Designing a minibinder against a Bradyrhizobium PH domain-containing protein

How can a small helical protein cover a surface where oily side chains lie among charges of both signs and glycines that offer only backbone? That is the problem at this mostly helical site on a PH domain-containing protein from Bradyrhizobium. All structures here are predicted, and every verdict on binding is computed from their interfaces rather than measured.

Target: MPWSTSFEDPIPLPNGRQLLTLRDAASYIMKLPKAEHSAPEWLAAMEALILVAGSGGPTMLARIGVMRALNRGRVPEFTESKGHHWGRRKLKRDQ

Starting binder: MSLAKLAKKVFKIMEKAGVPEESIEIIKIFVAKGGDKAAKPLFIAAASHPKAAKKVKKLVKKVKGKEGKRYLKTFKEAAKEVKASKKELAAQ

In silico complex, binder last:
């Protein structure tokens, strides 16, 4: 179960770059400032990456963890028309 | 025993158990940056490999004092999560 395994859908970063593989996500986390490194969301994201890489679990599990961490501390923007670009299974008309 | 010294021994066990070198390198970097908070991720990595899991549990049991009890608790939690994840995956 190599770290070269690709996410089914790339993870979009705020700066416009993407995380394509488990390795890319791990490298991103390891480059974060120390204060971010200790955040519960980033710890959980790294745990999920290690679990998937080591045990062969679905990469979606790791993707969800990283996405939650990327969204930590963000004030949700009012973007009701934009909630549908990346793999959402259910759509709501008003969010 | 500090997590850094314990982790060094865990990495040797993982190497001998056949854990891929890239996994070991990634965990080494994370441990170097995360201090004591990296104990659980380290143990998840070890527990995901059955041969490594057995040897690491024995190693952790030998750590004396409150540190040893804390590490063993953390290792058991990590092993539980690995087992639960594999069970849920198999039930799909």
């Amino acid at each position: 179960m190599p770290w070269s395994t690709s996410f089914e859908d790339p993870i979009p970063l705020p700066n416009g770059r993407q995380l394509l593989t488990l390795r890319d996500a791990a490298s991103y986390i390891m480059k974060l400032p120390k204060a971010e490194h200790s955040a519960p969301e980033w710890l959980a994201a790294m745990e999920a990456l290690i679990l998937v890489a080591g045990s062969g679990g679905p990469t979606m599990l790791a993707r969800i963890g990283v996405m939650r961490a990327l969204n930590r501390g963000r004030v949700p923007e009012f973007t009701e028309s934009k909630g549908h670009h990346w793999g959402r299974r259910k759509l709501k008309r008003d969010q | 025993m500090s997590l850094a010294k314990l982790a060094k021994k865990v990495f040797k066990i993982m190497e001998k158990a056949g854990v891929p070198e890239e996994s070991i390198e990634i965990i080494k970097i994370f441990v170097a940056k995360g201090g004591d908070k990296a104990a659980k991720p380290l143990f998840i990595a070890a527990a995901s490999h059955p041969k490594a899991a057995k040897k690491v549990k024995k190693l952790v049991k030998k750590v004396k004092g409150k540190e040893g009890k804390r590490y063993l608790k953390t290792f058991k939690e990590a092993a539980k999560e690995v087992k639960a994840s594999k069970k849920e995956l198999a039930a799909q």

The binder's helix 2 lies against target Trp3, Arg23 and Met30, helix 3 crosses target Glu47, Ile50 and Leu51, and helix 5 reaches the loop beyond target Ser55. Each design is made from, and compared with, the baseline, meaning the best design so far.

What does I27K do in helix 2?

Result: It is predicted to weaken binding greatly. Binder Ile27 rests against target Ile50, whereas the lysine variant cannot be placed reliably. Burying a charge against a hydrocarbon side chain is the likely cost, and Ile27 stays.

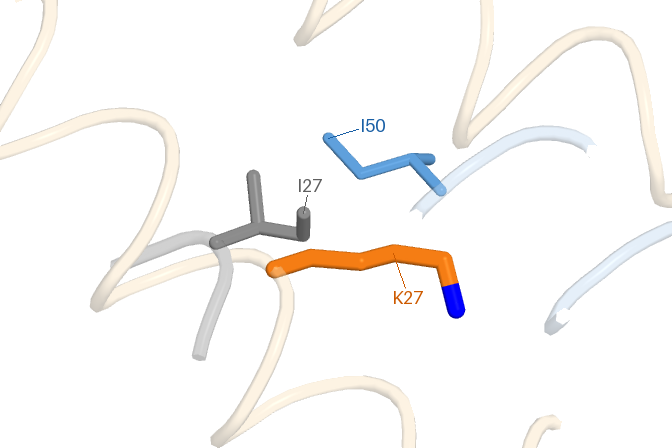
I27K beside target Ile50, overlaid on the earlier pose, with the old side chain gray, the new one orange and the target's residues blue. Throughout, dashed lines are the polar contacts of just the one model drawn; only those that persist from model to model count as bonds in the text.

How do I29T, A45V and K86M fare together?

Result: The design underperforms badly in silico and is dropped. In the baseline, binder Ile29 (helix 2) meets target Met30, Ala45 (helix 3) grazes target Ile50, and Lys86 (helix 5) lies against target Ser55. The variant has no dependable pose, so the contacts cannot single out a cause.

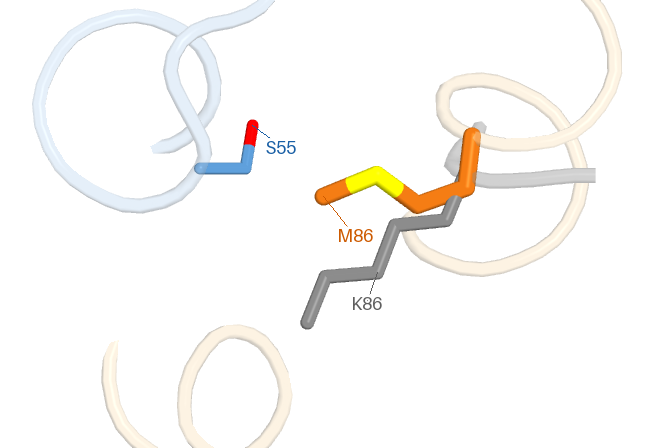
K86M beside target Ser55.

What happens with two arginines, E22R and K40R?

Result: Predicted binding falls sharply, and neither is kept. Binder Glu22 in helix 2 touches target Trp3 and forms a salt bridge with target Arg23, while Lys40 in helix 3 meets target Glu47. No trustworthy complex emerges. Replacing a salt bridge with two positive charges plausibly hurts, though K40R may contribute.

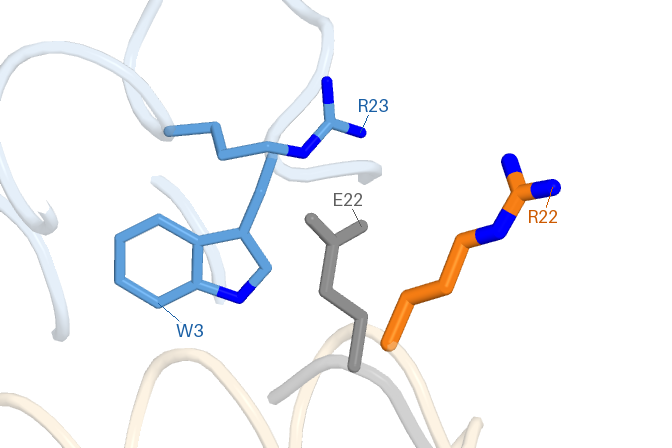
E22R overlaid on the earlier pose, with target Trp3 and Arg23.

What about E22K with S48T?

Result: This pair is predicted to weaken binding severely and is discarded. Its placement is uncertain, but lysine would again confront target Arg23 with a like charge. Threonine also adds a branch where binder Ser48, in helix 3, sits against target Gly54, so either edit could matter.

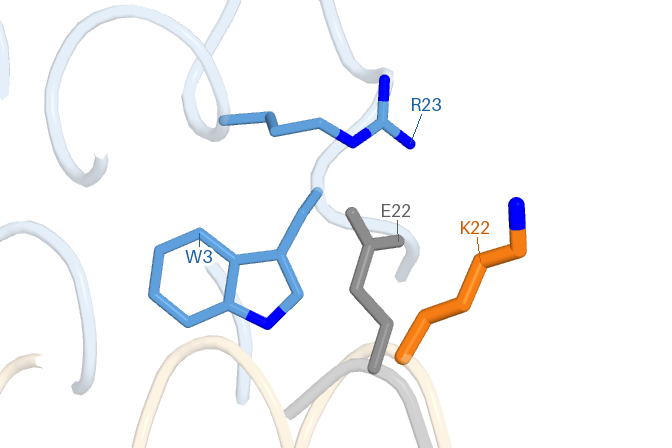
E22K overlaid on the earlier pose, with target Trp3 and Arg23.

What does L89F change in helix 5?

Result: It is predicted to strengthen binding and joins the baseline. Binder Leu89 touches only target Gly56, while Phe89 spreads across target Ser55, Gly57, Pro58 and Leu61. A broad, flat ring probably suits this stretch of exposed backbone and nonpolar side chains.

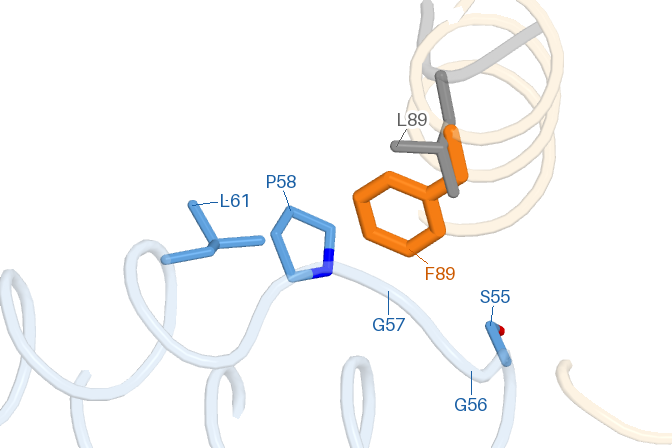
L89F with target Ser55, Gly56, Gly57, Pro58 and Leu61.

How does K40N compare?

Result: It underperforms in silico, so Lys40 stays. In the current baseline this binder lysine forms a salt bridge with target Glu47. Asparagine still touches the glutamate and hydrogen-bonds to it, which suggests that a neutral partner cannot fully replace the positive charge.

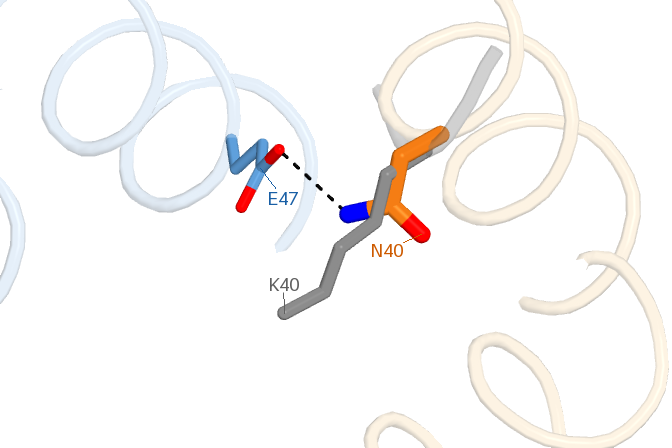
K40N beside target Glu47.

What follows from F30I in helix 2?

Result: Binding is predicted to weaken, and Phe30 is retained. The binder's ring reaches target His37, Leu43 and Met46, but isoleucine reaches only Met46. Although binder Ile44 gains contact with target Ile50, position 30 appears to need reach as well as hydrophobicity.

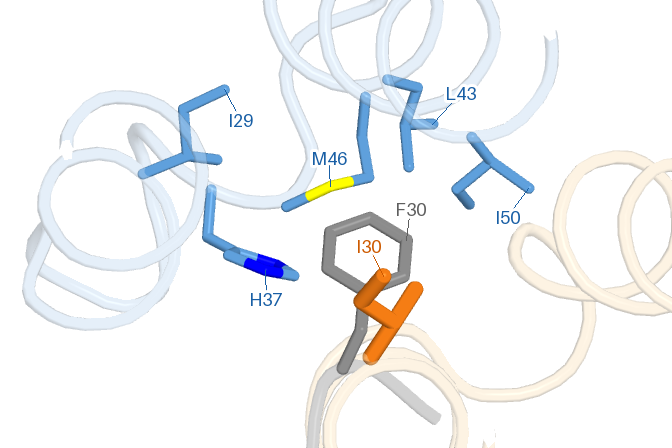
F30I with target Ile29, His37, Leu43, Met46 and Ile50.

What do I26R and I44V do together?

Result: The design underperforms by a wide margin in silico and is set aside. Binder Ile26 lies against target Trp3 and Met30; arginine keeps Trp3, loses Met30 and approaches the like-charged target Arg23. In helix 3, Val44 keeps target Leu51 but loses Glu47, and binder Ser48 leaves target Gly54. Repulsion and thinner packing may both contribute.

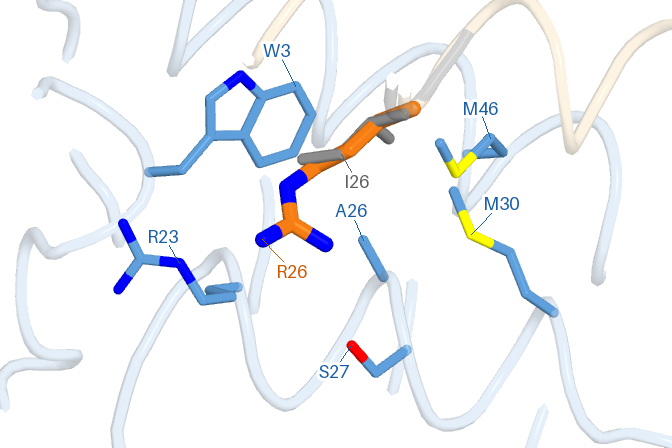
I26R with nearby target residues, including Trp3, Arg23 and Met30.

What is the effect of I29V with F89L?

Result: The pair is predicted to weaken binding and is not kept. Binder Val29 still touches target Met30, but Leu89 trades the ring's broad coverage for target Gly56 alone. Since this reverses L89F, it is the likelier cause. New contacts from binder Ile44 to target Ile50 and binder Ser85 to target Ser55 do not compensate.

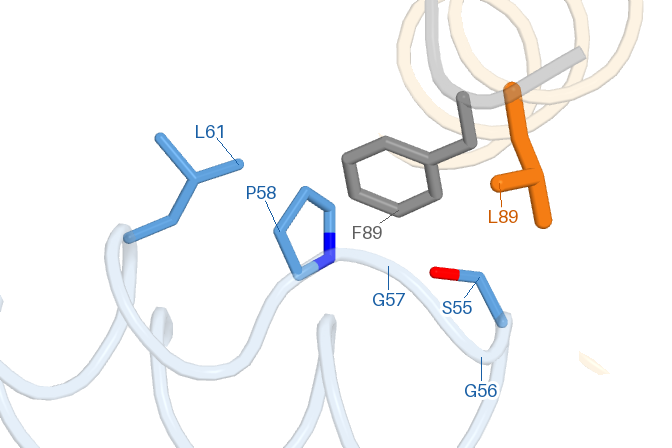
F89L with target Ser55, Gly56, Gly57, Pro58 and Leu61.

How do H49Q and S85V fare?

Result: They underperform in silico, leaving the baseline unchanged. Binder loop residue 49 loses its faint touch on target Gly54, while Val85 in helix 5 keeps target Leu51 and adds Ser55. Binder Ile44 gains target Ile50, but Phe30 loses target His37 and Phe89 loses target Ser55, losses that may outweigh the gains.

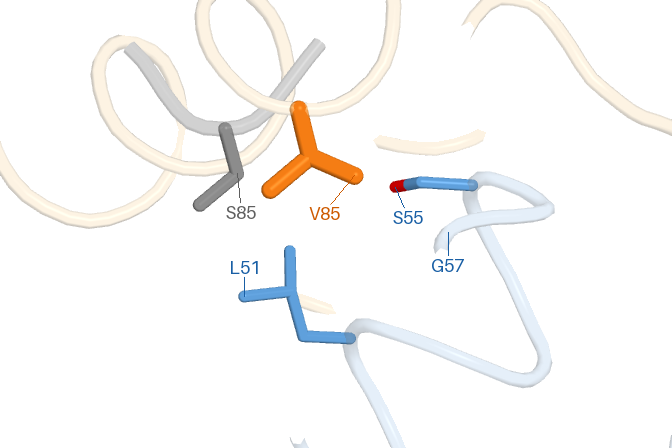
S85V with target Leu51, Ser55 and Gly57.

What comes of K33R with S48D?

Result: Predicted binding is about the same, and neither edit is adopted. Binder Arg33 in helix 2 preserves lysine's contact with target His37 and its hydrogen bonds to the backbone of target Met30 and Leu32, adding packing against Met30. Binder Asp48 gains a hydrogen bond to the backbone of target Ser55, but Ile44 loses target Leu51. These changes may cancel.

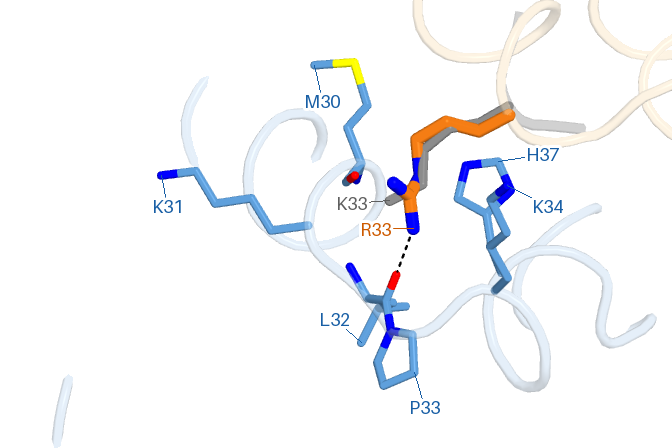
K33R with nearby target residues, including Met30, Leu32 and His37.

What happens with I29E and K33L in helix 2?

Result: The design outperforms the baseline in silico, and both edits carry forward. Binder Glu29 still touches target Met30. Leu33 gives up the backbone hydrogen bonds and rests on target Met30 and His37, while binder Phe30 shifts from target His37 and Leu43 toward target Ala26, Ile29 and Met30. Closer nonpolar packing around the methionine may explain the gain, but neither edit is tested alone.

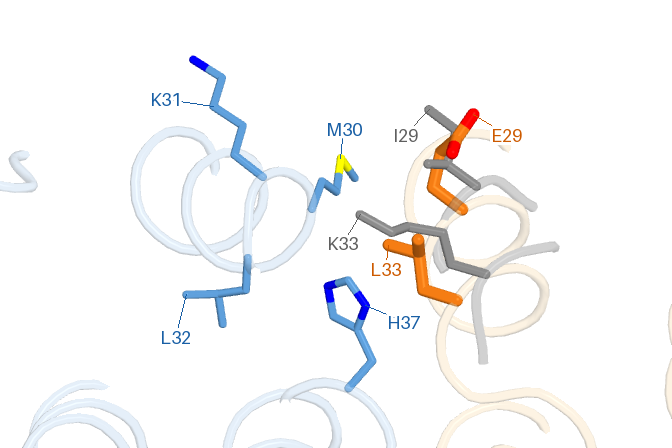
K33L and I29E with target Met30, Lys31, Leu32 and His37.

What about I26E with I44V?

Result: A large loss of binding is predicted, so both isoleucines stay. Binder Ile26 covers target Trp3 and Met30, and Ile44 covers target Glu47, Ile50 and Leu51; the variant finds no convincing pose. Either charge may be unwelcome at position 26, but I44V accompanies both charged replacements and could itself be responsible.

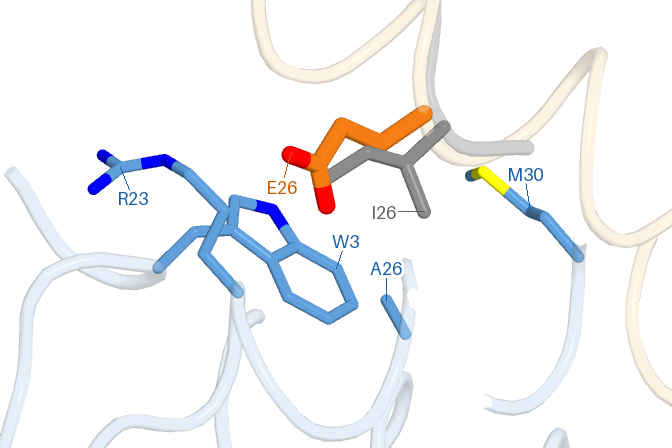
I26E overlaid on the earlier pose, with target Trp3, Arg23, Ala26 and Met30.

What does A45L do in helix 3?

Result: It is predicted to weaken binding, and Ala45 remains. Leucine presses against target Ile50, which alanine only brushes. Binder Ile27 then loses that same partner, Ile26 loses target Met30, and Phe30 exchanges target Ala26 for Leu43. The added bulk seems to disturb the seating of helix 2.

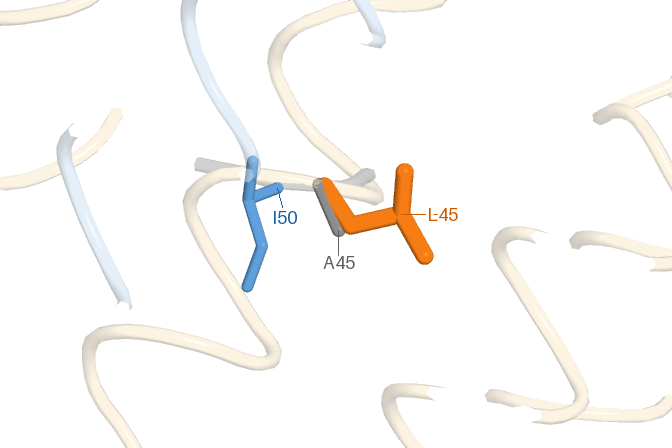
A45L beside target Ile50.

How do G34S, I44R and F89V compare?

Result: Together they underperform heavily in silico and are dropped. Binder Ser34 in helix 2 gains a hydrogen bond to target His37, and Arg44 adds a salt bridge and backbone hydrogen bond with target Glu47. However, Val89 only skims target Gly57 and Pro58, binder Ile26 loses target Met30, and Phe30 loses target Ala26 and Ile29. The new polar bonds apparently cannot repay the lost packing.

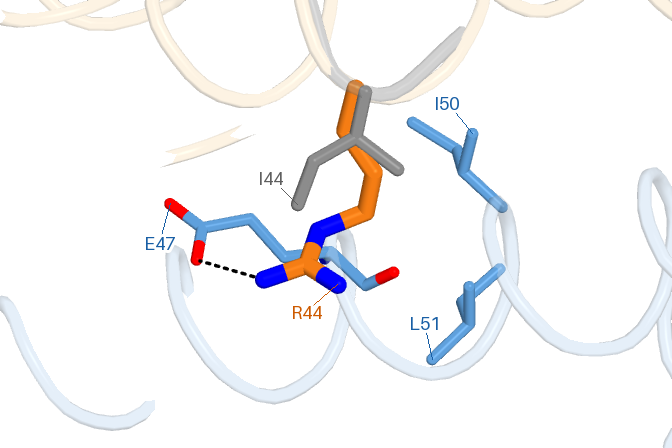
I44R with target Glu47, Ile50 and Leu51.

What follows from L3F, S85H and F89L?

Result: The combination is predicted to strengthen binding and becomes the baseline. Binder His85 keeps serine's contact with target Leu51 and adds a hydrogen bond to the backbone of target Gly56. Leu89 touches only target Gly57, binder Pro41 gains target Met46, and position 3 in helix 1 makes no consistent contact before or after. Since leucine earlier trails phenylalanine at 89, histidine is a plausible source of the gain, though no design isolates it.

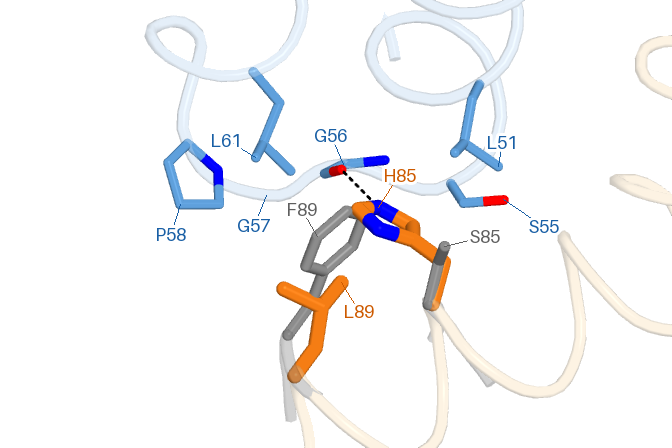
F89L and S85H with target Leu51, Ser55, Gly56, Gly57, Pro58 and Leu61.

What do E22S, K37R and I44W do together?

Result: Predicted binding drops steeply, and none is kept. In the baseline, binder Glu22 pairs with target Arg23, Lys37 in helix 3 touches target Leu43, and Ile44 fits against target Glu47, Ile50 and Leu51. The variant's position is unresolved. Losing the salt bridge and crowding the interface with tryptophan are both possible causes.

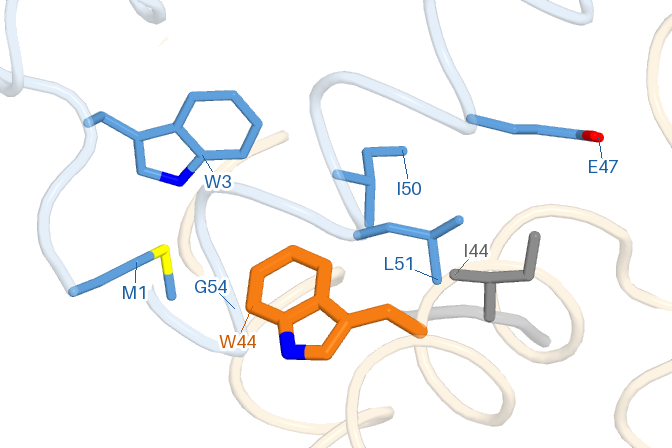
I44W with nearby target residues, including Glu47, Ile50 and Leu51.

What does S48Q change in helix 3?

Result: The design is roughly level with the baseline in silico, so Ser48 stays. Both side chains touch target Gly54 and hydrogen-bond to target Ser55. Glutamine also contacts target Ile50 and bonds to the backbone of Ile50 and Leu51. Binder Ile44 loses target Ile50 and Val82 loses target Leu51, perhaps offsetting those gains.

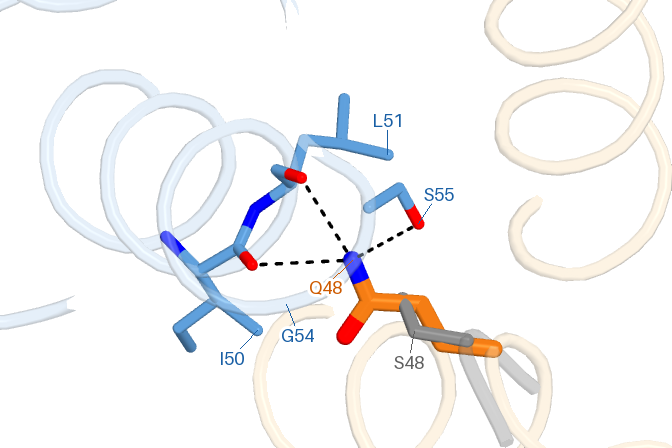
S48Q with target Ile50, Leu51, Gly54 and Ser55.

How does S48Q fare alongside E81T?

Result: Predicted binding is essentially unchanged, and the baseline stands. Binder Gln48 makes the same trade as before. In helix 5, Thr81 removes a negative charge near target Glu47 and lightly touches target Leu51, so that repulsion seems to cost little.

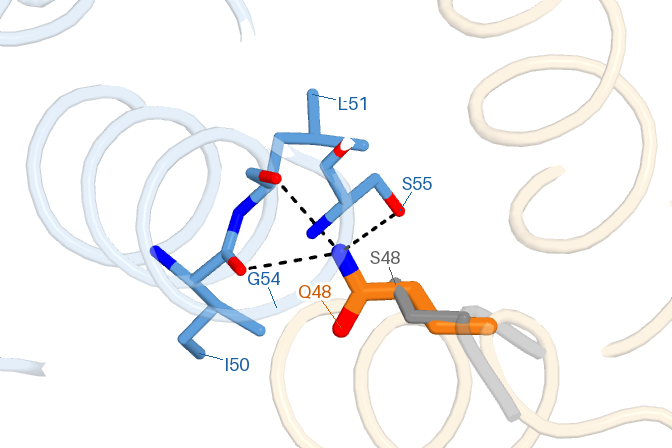
S48Q with target Ile50, Leu51, Gly54 and Ser55.

The best design overall carries L3F, I29E, K33L and S85H, with position 89 back at leucine. It far outperforms the starting binder in silico, and its interface is predicted with confidence.

Final binder: MSFAKLAKKVFKIMEKAGVPEESIEIIKEFVALGGDKAAKPLFIAAASHPKAAKKVKKLVKKVKGKEGKRYLKTFKEAAKEVKAHKKELAAQ

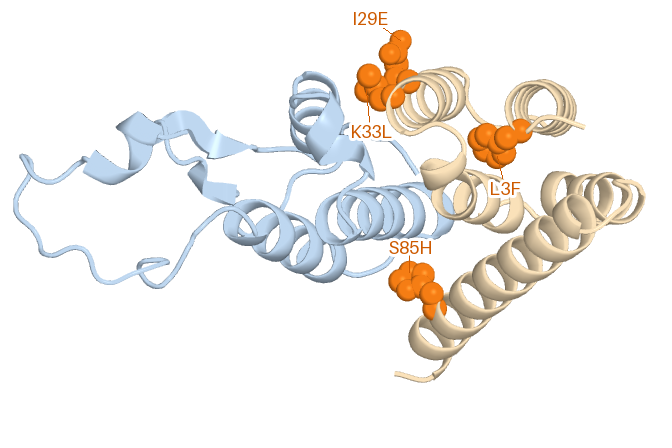
The whole final complex, with the target pale blue, the binder pale orange and side chains that differ from the start as orange spheres.

What does this target want from a binder? The predictions favor a nonpolar center, with binder Ile26, Ile27, a large aromatic Phe30 and Ile44 covering target Trp3, Met30, Met46, Ile50 and Leu51. Leu33 and Glu29 are favored as a pair around target Met30. Complementary charges flank this center: a positive binder residue 40 for target Glu47 and, judging from combined edits, a negative residue 22 for target Arg23. At the target's glycine loop, the predictions favor either a ring at binder position 89 or a backbone-bonding His85 beside Leu89, the latter seen only together with L3F.

The predictions argue against lysine at binder position 27, a smaller side chain at 30 and extra bulk at 45. Less directly, they disfavor charge at 26 and replacing Ile44 with valine, arginine or tryptophan. Position 48 appears to tolerate several polar side chains, but added hydrogen bonds bring no predicted benefit there when they come at the expense of nonpolar packing.